# Mutating a minibinder against a CdiI immunity protein

The target is a CdiI immunity protein domain-containing protein from Enterobacterales.

Target sequence: MHRSDFNELSCFITIYFGQDYDLIDDTVQVEPKIRIFLEQEHRASWYGLVADIELFLSKSDAPGALFNHYFRDEFAPELWGTTAEDFLHLVLRMVNDAIKEYEDNQDQS

Starting binder sequence: SPYRNASHTVDVADGVATVTIRDGDREYVLRADISGLGPDDPRTVKFKFPPGADIAVAKAYIKAKQTLKDRYPKARFVAQ

Co-folded model of the target and the binder:
């Protein structure tokens, strides 16, 4: 497995949680960063991020260790008050909730 | 309104790293001296980040830094 197999997840980490996270927003809190992503990114990125995280979680019985293997040098979840697994599940929940709301609005007639 | 991406380019010539970011009609050019920088050099390289840049420009800058990090993995590229 290679980081390029998870391009949307990798870009998401680098932009919002990486070394320069404070150029986007200077708080060190996960939920505000996810909200900015949902506000500022195209909906195609929402679907891509969910797909990458679902694939990532399916590839290992220890997804927290795998996450830290790929991403810890730019993003240590404990410094943000979370764990790698809790982080991934929070992102999934918040982005899936936004996707559901968007899709429900498209089905109104 | 729809989300917006800025485009970017990274050029290294004559010991200078040049990051160019285009956001609509606006252009931001960032330069840093990297003379003699090799892949094992742990030098800190500073770019002056343009005042008034929005999130789209910040995203493009972060992506450009990743391109530089791929070439100079031991160096640290920072915005000021």
């Amino acid at each position: 497995m290679h980081r390029s197999d998870f391009n949307e997840l990798s870009c998401f980490i680098t932009i919002y949680f990486g070394q320069d996270y404070d150029l986007i927003d200077d708080t060190v809190q996960v939920e505000p960063k996810i909200r900015i992503f949902l506000e500022q990114e195209h909906r195609a990125s929402w679907y891509g991020l969910v797909a990458d995280i679902e694939l990532f979680l399916s590839k290992s019985d220890a997804p927290g260790a795998l996450f830290n293997h790929y991403f810890r040098d730019e993003f240590a979840p404990e410094l943000w008050g979370t764990t790698a697994e809790d982080f991934l599940h929070l992102v999934l929940r918040m982005v899936n909730d936004a996707i559901k709301e968007y899709e429900d609005n498209q089905d109104q007639s | 309104s729809p989300y917006r991406n800025a485009s970017h380019t990274v050029d290294v010539a004559d010991g200078v790293a040049t990051v160019t970011i285009r956001d609509g009609d606006r252009e931001y050019v960032l330069r840093a001296d990297i003379s003699g920088l090799g892949p094992d050099d742990p030098r800190t390289v500073k770019f002056k980040f343009p005042p008034g840049a929005d999130i789209a420009v910040a995203k493009a800058y972060i992506k450009a830094k990743q391109t530089l990090k791929d070439r100079y993995p031991k160096a640290r590229f920072v915005a000021q």

Every structure and every change in binding described here comes from computation, not measurement.

## The binder's first helix and nearby loops

Q: The binder's loop residue Tyr3 rests against target Gln40, Glu41 and His42, while Ala58, on its first helix, touches target Leu23. Does Tyr3Arg + Ala58Leu bind better or worse than its parent, the starting design?

A: Worse; predicted binding drops, and the parent stays. The mutant cannot be placed reliably on the target. Losing an aromatic surface or crowding Leu23 could each be responsible.

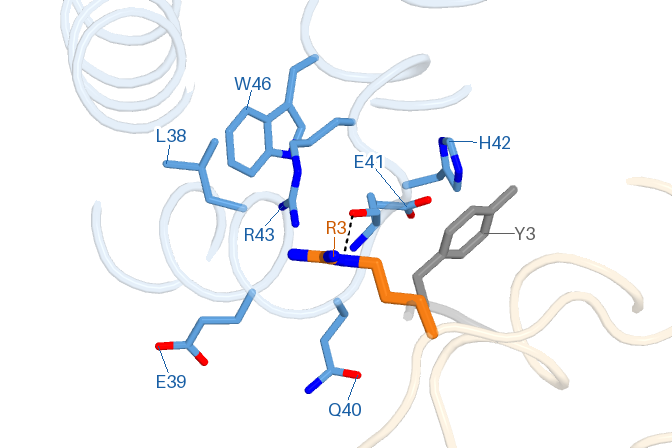
Tyr3Arg near target Gln40, Glu41 and His42, with the old side chain in gray, the new one in orange and target residues in blue. Dashes in these pictures mark polar contacts in a single prediction; a bond that most other predictions lack is treated as absent in the text.

Q: On the same helix, Ile62 nestles among target Thr14, Ile15, Asp20 and Ile24. Where does Ile62Asn land relative to the parent?

A: Below it in predicted binding, with no dependable bound arrangement. Polar asparagine is probably a poor partner for the target's two isoleucines, which offer its amide no side-chain hydrogen bonds.

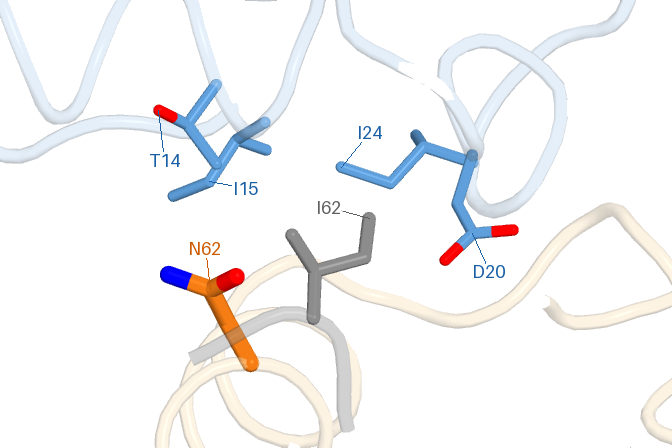
Ile62Asn with target Thr14, Ile15, Asp20 and Ile24.

Q: Ala58Trp replaces the binder's methyl group beside target Leu23 with a double ring. Gain, loss, or wash?

A: A large predicted loss. The new contacts are uncertain, but the helix likely lies too close to the target here to accommodate tryptophan.

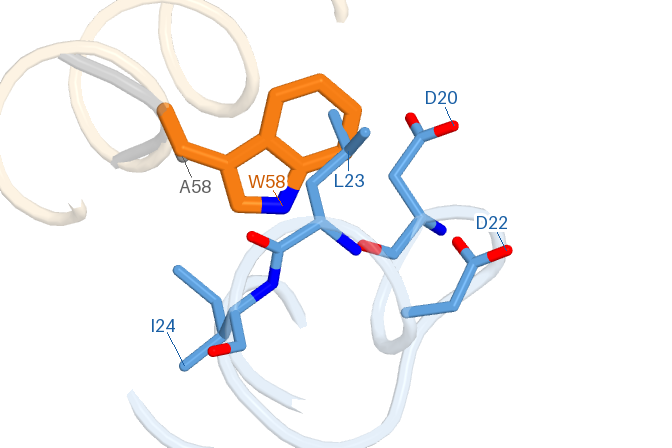
Ala58Trp laid onto the parent's pose, near target Asp20, Asp22, Leu23 and Ile24.

Q: Tyr3Arg + Ile62Asn changes both the binder's ring beside target Gln40, Glu41 and His42 and its contact with the patch around target Ile15. How does this mutant compare with the parent?

A: It is predicted to bind far worse, and its placement is unclear. Since Ile62Asn alone costs less, Tyr3Arg appears to add harm of its own, perhaps by removing a flat packing surface.

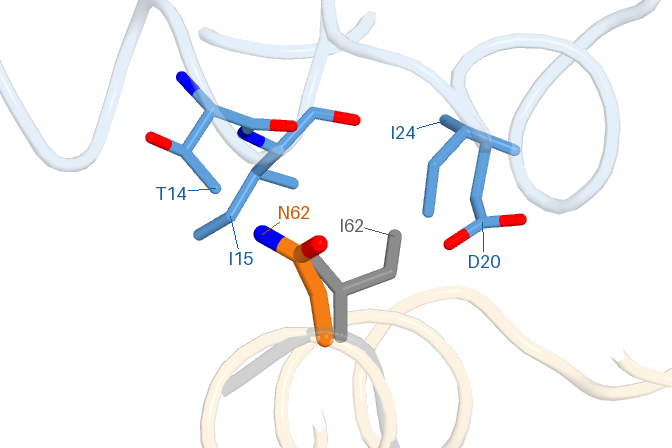
Ile62Asn from the double mutant, laid onto the parent's pose beside target Thr14, Ile15, Asp20 and Ile24.

Q: Tyr61, also on the binder's helix, leans against target Leu23. Would Tyr61Arg make the binder better?

A: Probably not; it looks far worse in the prediction, which settles on no trustworthy complex. A flexible, charged side chain probably covers leucine less well than a ring does, even with acidic target residues nearby.

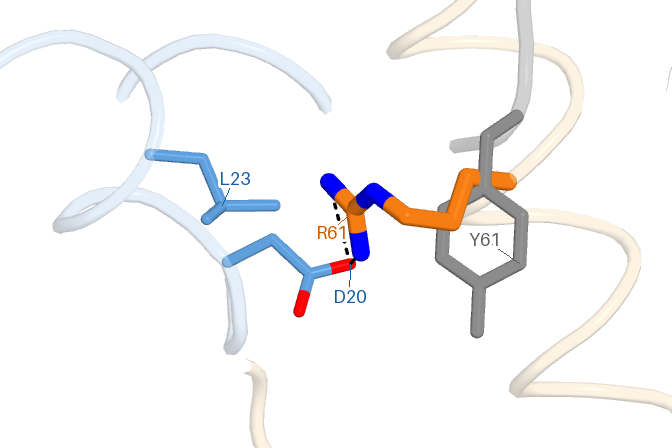
Tyr61Arg beside target Asp20 and Leu23.

Q: His8, on the binder's first strand, has no consistent target contact, whereas Tyr61 meets target Leu23. Does His8Phe + Tyr61Phe bind better or worse than the parent?

A: Neither; predicted binding is about the same, so the parent is kept. Phe61 still meets Leu23, and Phe8 finds no steady partner. This suggests that the ring at position 61 matters more than its hydroxyl.

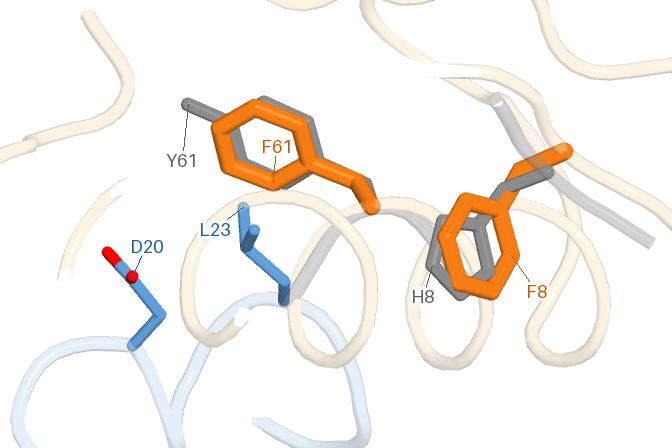
His8Phe + Tyr61Phe, with target Asp20 and Leu23.

Q: Ala58Met puts a long, flexible side chain where the binder's alanine touches target Leu23. Where does it land?

A: Below the parent, by prediction, and without a well-defined docking position. Leucine, tryptophan and methionine here all appear in poorer mutants, the latter two on their own, so space is probably tight.

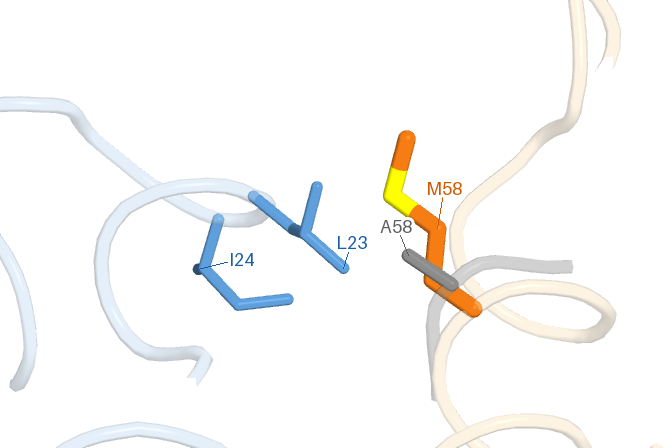
Ala58Met beside target Leu23 and Ile24.

Q: The binder's helix uses Lys59 for a salt bridge to target Glu41 and Tyr61 to cover target Leu23. Is Lys59Ser + Tyr61Met a gain, a loss, or a wash?

A: A large computed loss, leaving the binding geometry unresolved. Serine cannot supply the charge and methionine lacks the ring, but their separate costs are unknown.

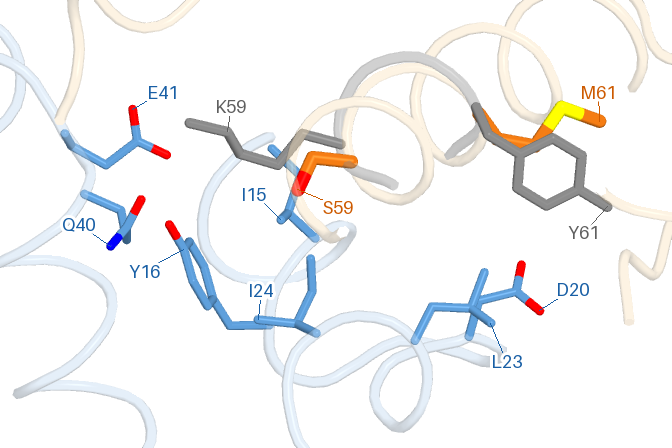
Lys59Ser + Tyr61Met laid onto the parent's pose, with target residues including Leu23, Gln40 and Glu41.

Q: Pro42Asp + Lys59Arg alters a binder loop proline with no lasting target contact, along with the lysine paired to target Glu41. How does binding compare?

A: It is predicted to be far weaker than the parent's, with no reliable contacts to inspect. Arginine keeps the charge but may fit poorly, or losing proline may loosen the loop. Neither mutation can be blamed alone.

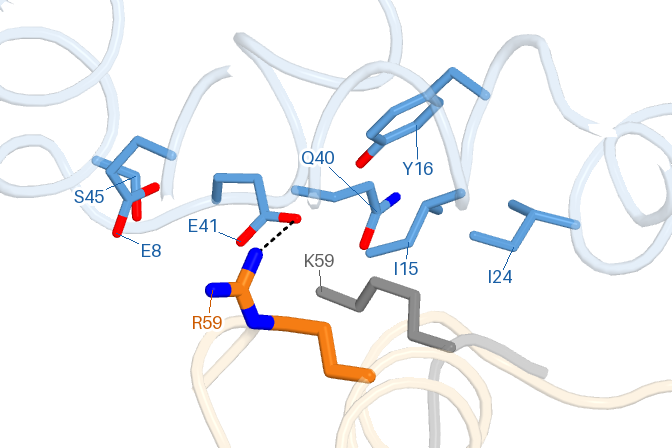
Lys59Arg near target Ile15, Tyr16, Gln40 and Glu41.

## The binder's strands and the neighboring helix face

Q: Arg76, on the binder's fifth strand, only grazes target Gln19. Would Arg76Ser make the binder better?

A: Probably, yes. Predicted binding improves, and this mutant becomes the parent. Ser76 has no persistent contact with the target, so the contacts do not explain the gain.

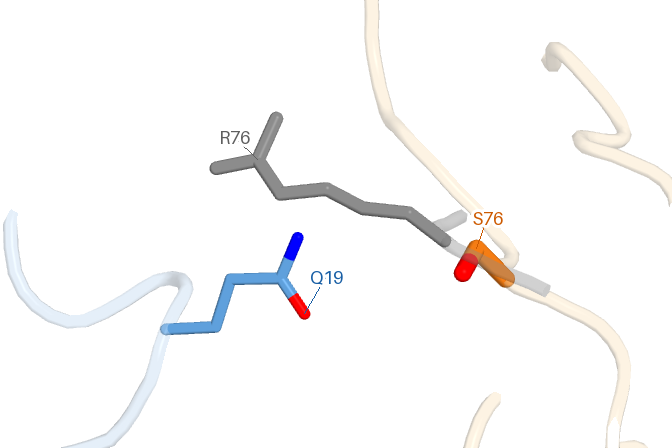
Arg76Ser near target Gln19.

Q: Back on the binder's helix, Ile62 sits against target Thr14, Ile15, Asp20 and Ile24. Does Ile62Phe bind better or worse than the new parent?

A: Much worse; predicted binding falls sharply. Phe62 reaches Thr14, Ile15 and Asp20 but trades Ile24 for Leu23, and the binder shifts. Binder Lys59 loses its hydrogen bond to the backbone of target Gln40, and binder Gln66 parts from target Thr14. The ring seems too bulky to fit without displacing other contacts.

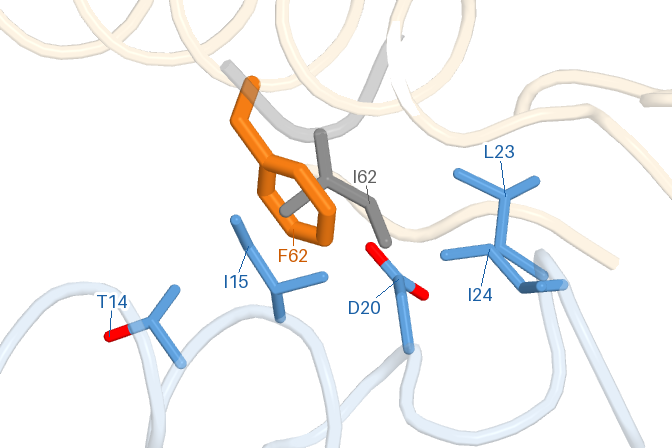
Ile62Phe among target Thr14, Ile15, Asp20, Leu23 and Ile24.

Q: The binder's His8 makes no regular contact with the target. Where does His8Pro land relative to the parent?

A: Below it, the prediction says. Pro8 does not engage the target either, so the effect is probably indirect. Proline lacks a backbone amide hydrogen and may disturb the first strand.

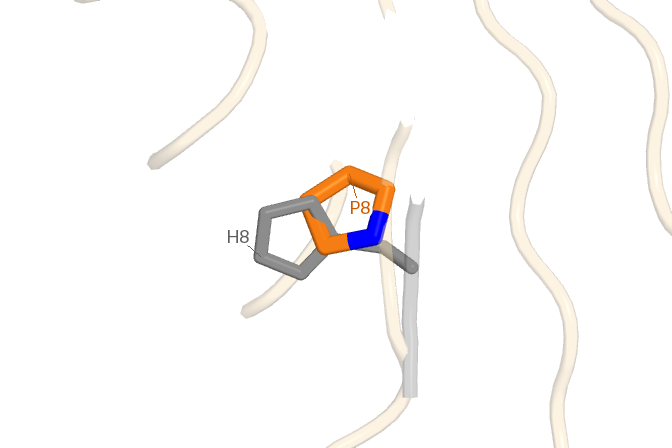
His8Pro, with no target residue close enough to be drawn.

Q: The binder's loop residue Phe49 lies against target Leu23, while Phe77, on the fifth strand, has no stable contact in this parent. Is Phe49Leu + Phe77Tyr a gain, a loss, or a wash?

A: A predicted gain, and both mutations join the parent. Leu49 just brushes Leu23, and Tyr77 makes a backbone hydrogen bond to target Gln19. Phe77 makes that bond in the starting design too, so it does not require tyrosine's hydroxyl. The pair may help seat the strand, though the credit cannot be divided.

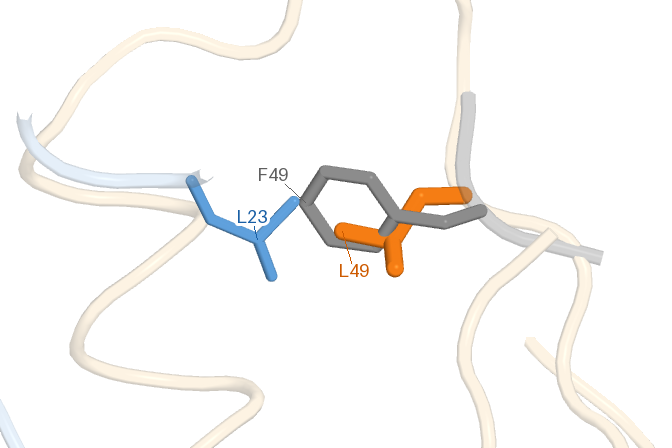
Phe49Leu beside target Leu23.

## Around the target's Asp20 and Leu23

Q: Further along the binder's fifth strand, Ala79 scarcely reaches target Leu23. Following Ala79Arg, how does the binder compare with the parent?

A: It is predicted to bind better and becomes the new parent. Arg79 forms salt bridges with target Asp20 and Asp22 and lies against Leu23. Arginine likely suits this spot because its charged tip meets the acids while its hydrocarbon stem can cover the leucine. That apparently outweighs the contact lost between binder Ile62 and target Ile24.

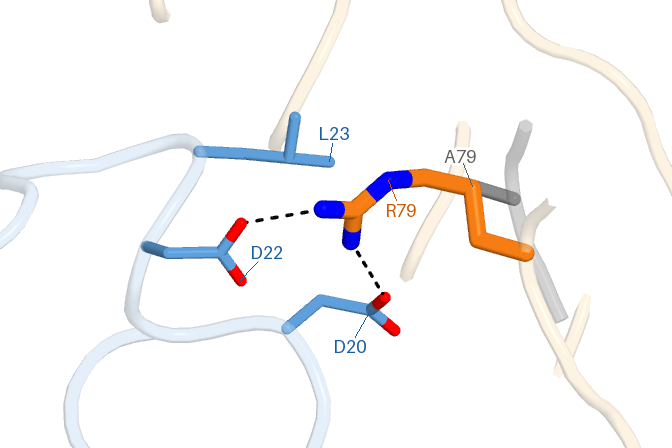
Ala79Arg with target Asp20, Asp22 and Leu23.

Q: The binder's Arg79 now engages target Asp20, Asp22 and Leu23. Would Arg79Ile be an improvement?

A: Probably not; modelled binding looks worse, so arginine stays. Ile79 keeps the Leu23 contact but gives up the salt bridges, suggesting that charge pairing is an important part of what arginine brings.

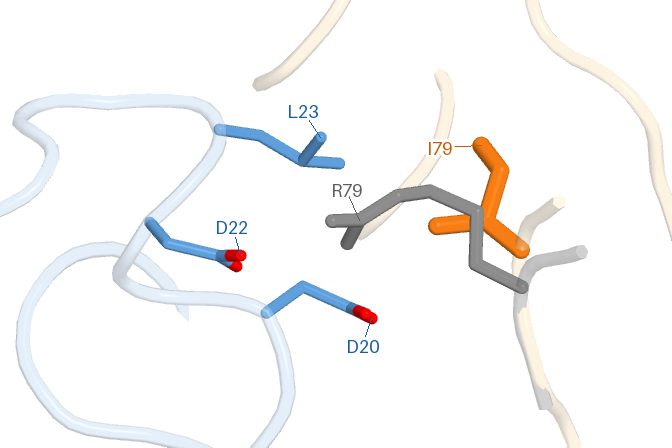
Arg79Ile with target Asp20, Asp22 and Leu23.

Q: In this parent, binder Ile62 touches target Thr14, Ile15 and Asp20. Does Ile62Met bind better or worse?

A: Worse; computed binding drops, and isoleucine stays. Met62 keeps Ile15 and Asp20 and reaches target Leu23 and Ile24, but both it and binder Gln66 lose touch with Thr14. Isoleucine's compact, branched shape probably fits better than methionine's longer chain.

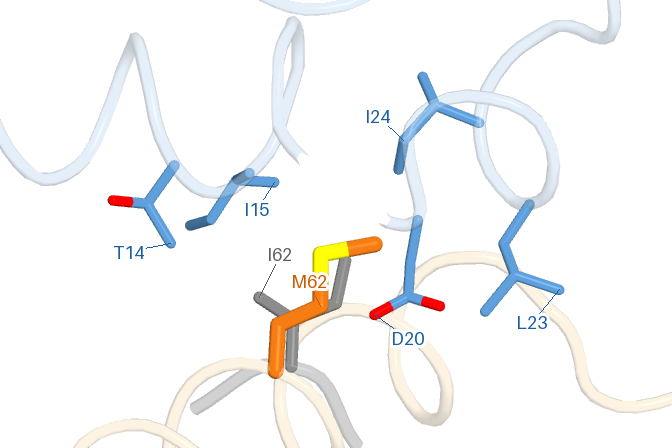
Ile62Met among target Thr14, Ile15, Asp20, Leu23 and Ile24.

## The whole interface

The best design carries Phe49Leu + Arg76Ser + Phe77Tyr + Ala79Arg. It is predicted to bind far better than the start, and its interface is modelled with confidence.

Final binder sequence: SPYRNASHTVDVADGVATVTIRDGDREYVLRADISGLGPDDPRTVKFKLPPGADIAVAKAYIKAKQTLKDRYPKASYVRQ

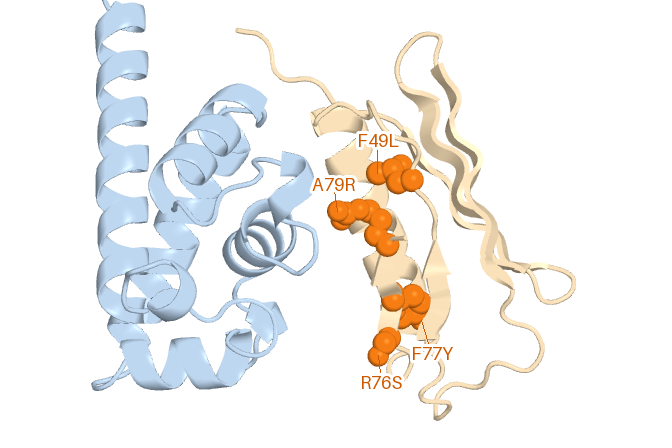
The final complex, with the target in pale blue, the binder in pale orange and side chains that differ from the start as orange spheres.

The predictions favor a closely fitted, nonpolar helix face on the binder: small alanine at 58 and an aromatic ring at 61 against target Leu23, and isoleucine at 62 against target Thr14 and Ile15. They also support keeping binder Tyr3 and Lys59 beside target Gln40 and Glu41, although that evidence comes from double mutants.

On the binder's fifth strand, they favor arginine at 79 to pair with target Asp20 and Asp22, and serine over arginine at 76. Tyr77, with its backbone bond to target Gln19, is favored together with Leu49 in the binder's loop.

The binder changes they argue against are bulk at 58, arginine in place of the ring at 61, a polar, longer or aromatic side chain at 62, a purely nonpolar one at 79, and proline in the strand at 8.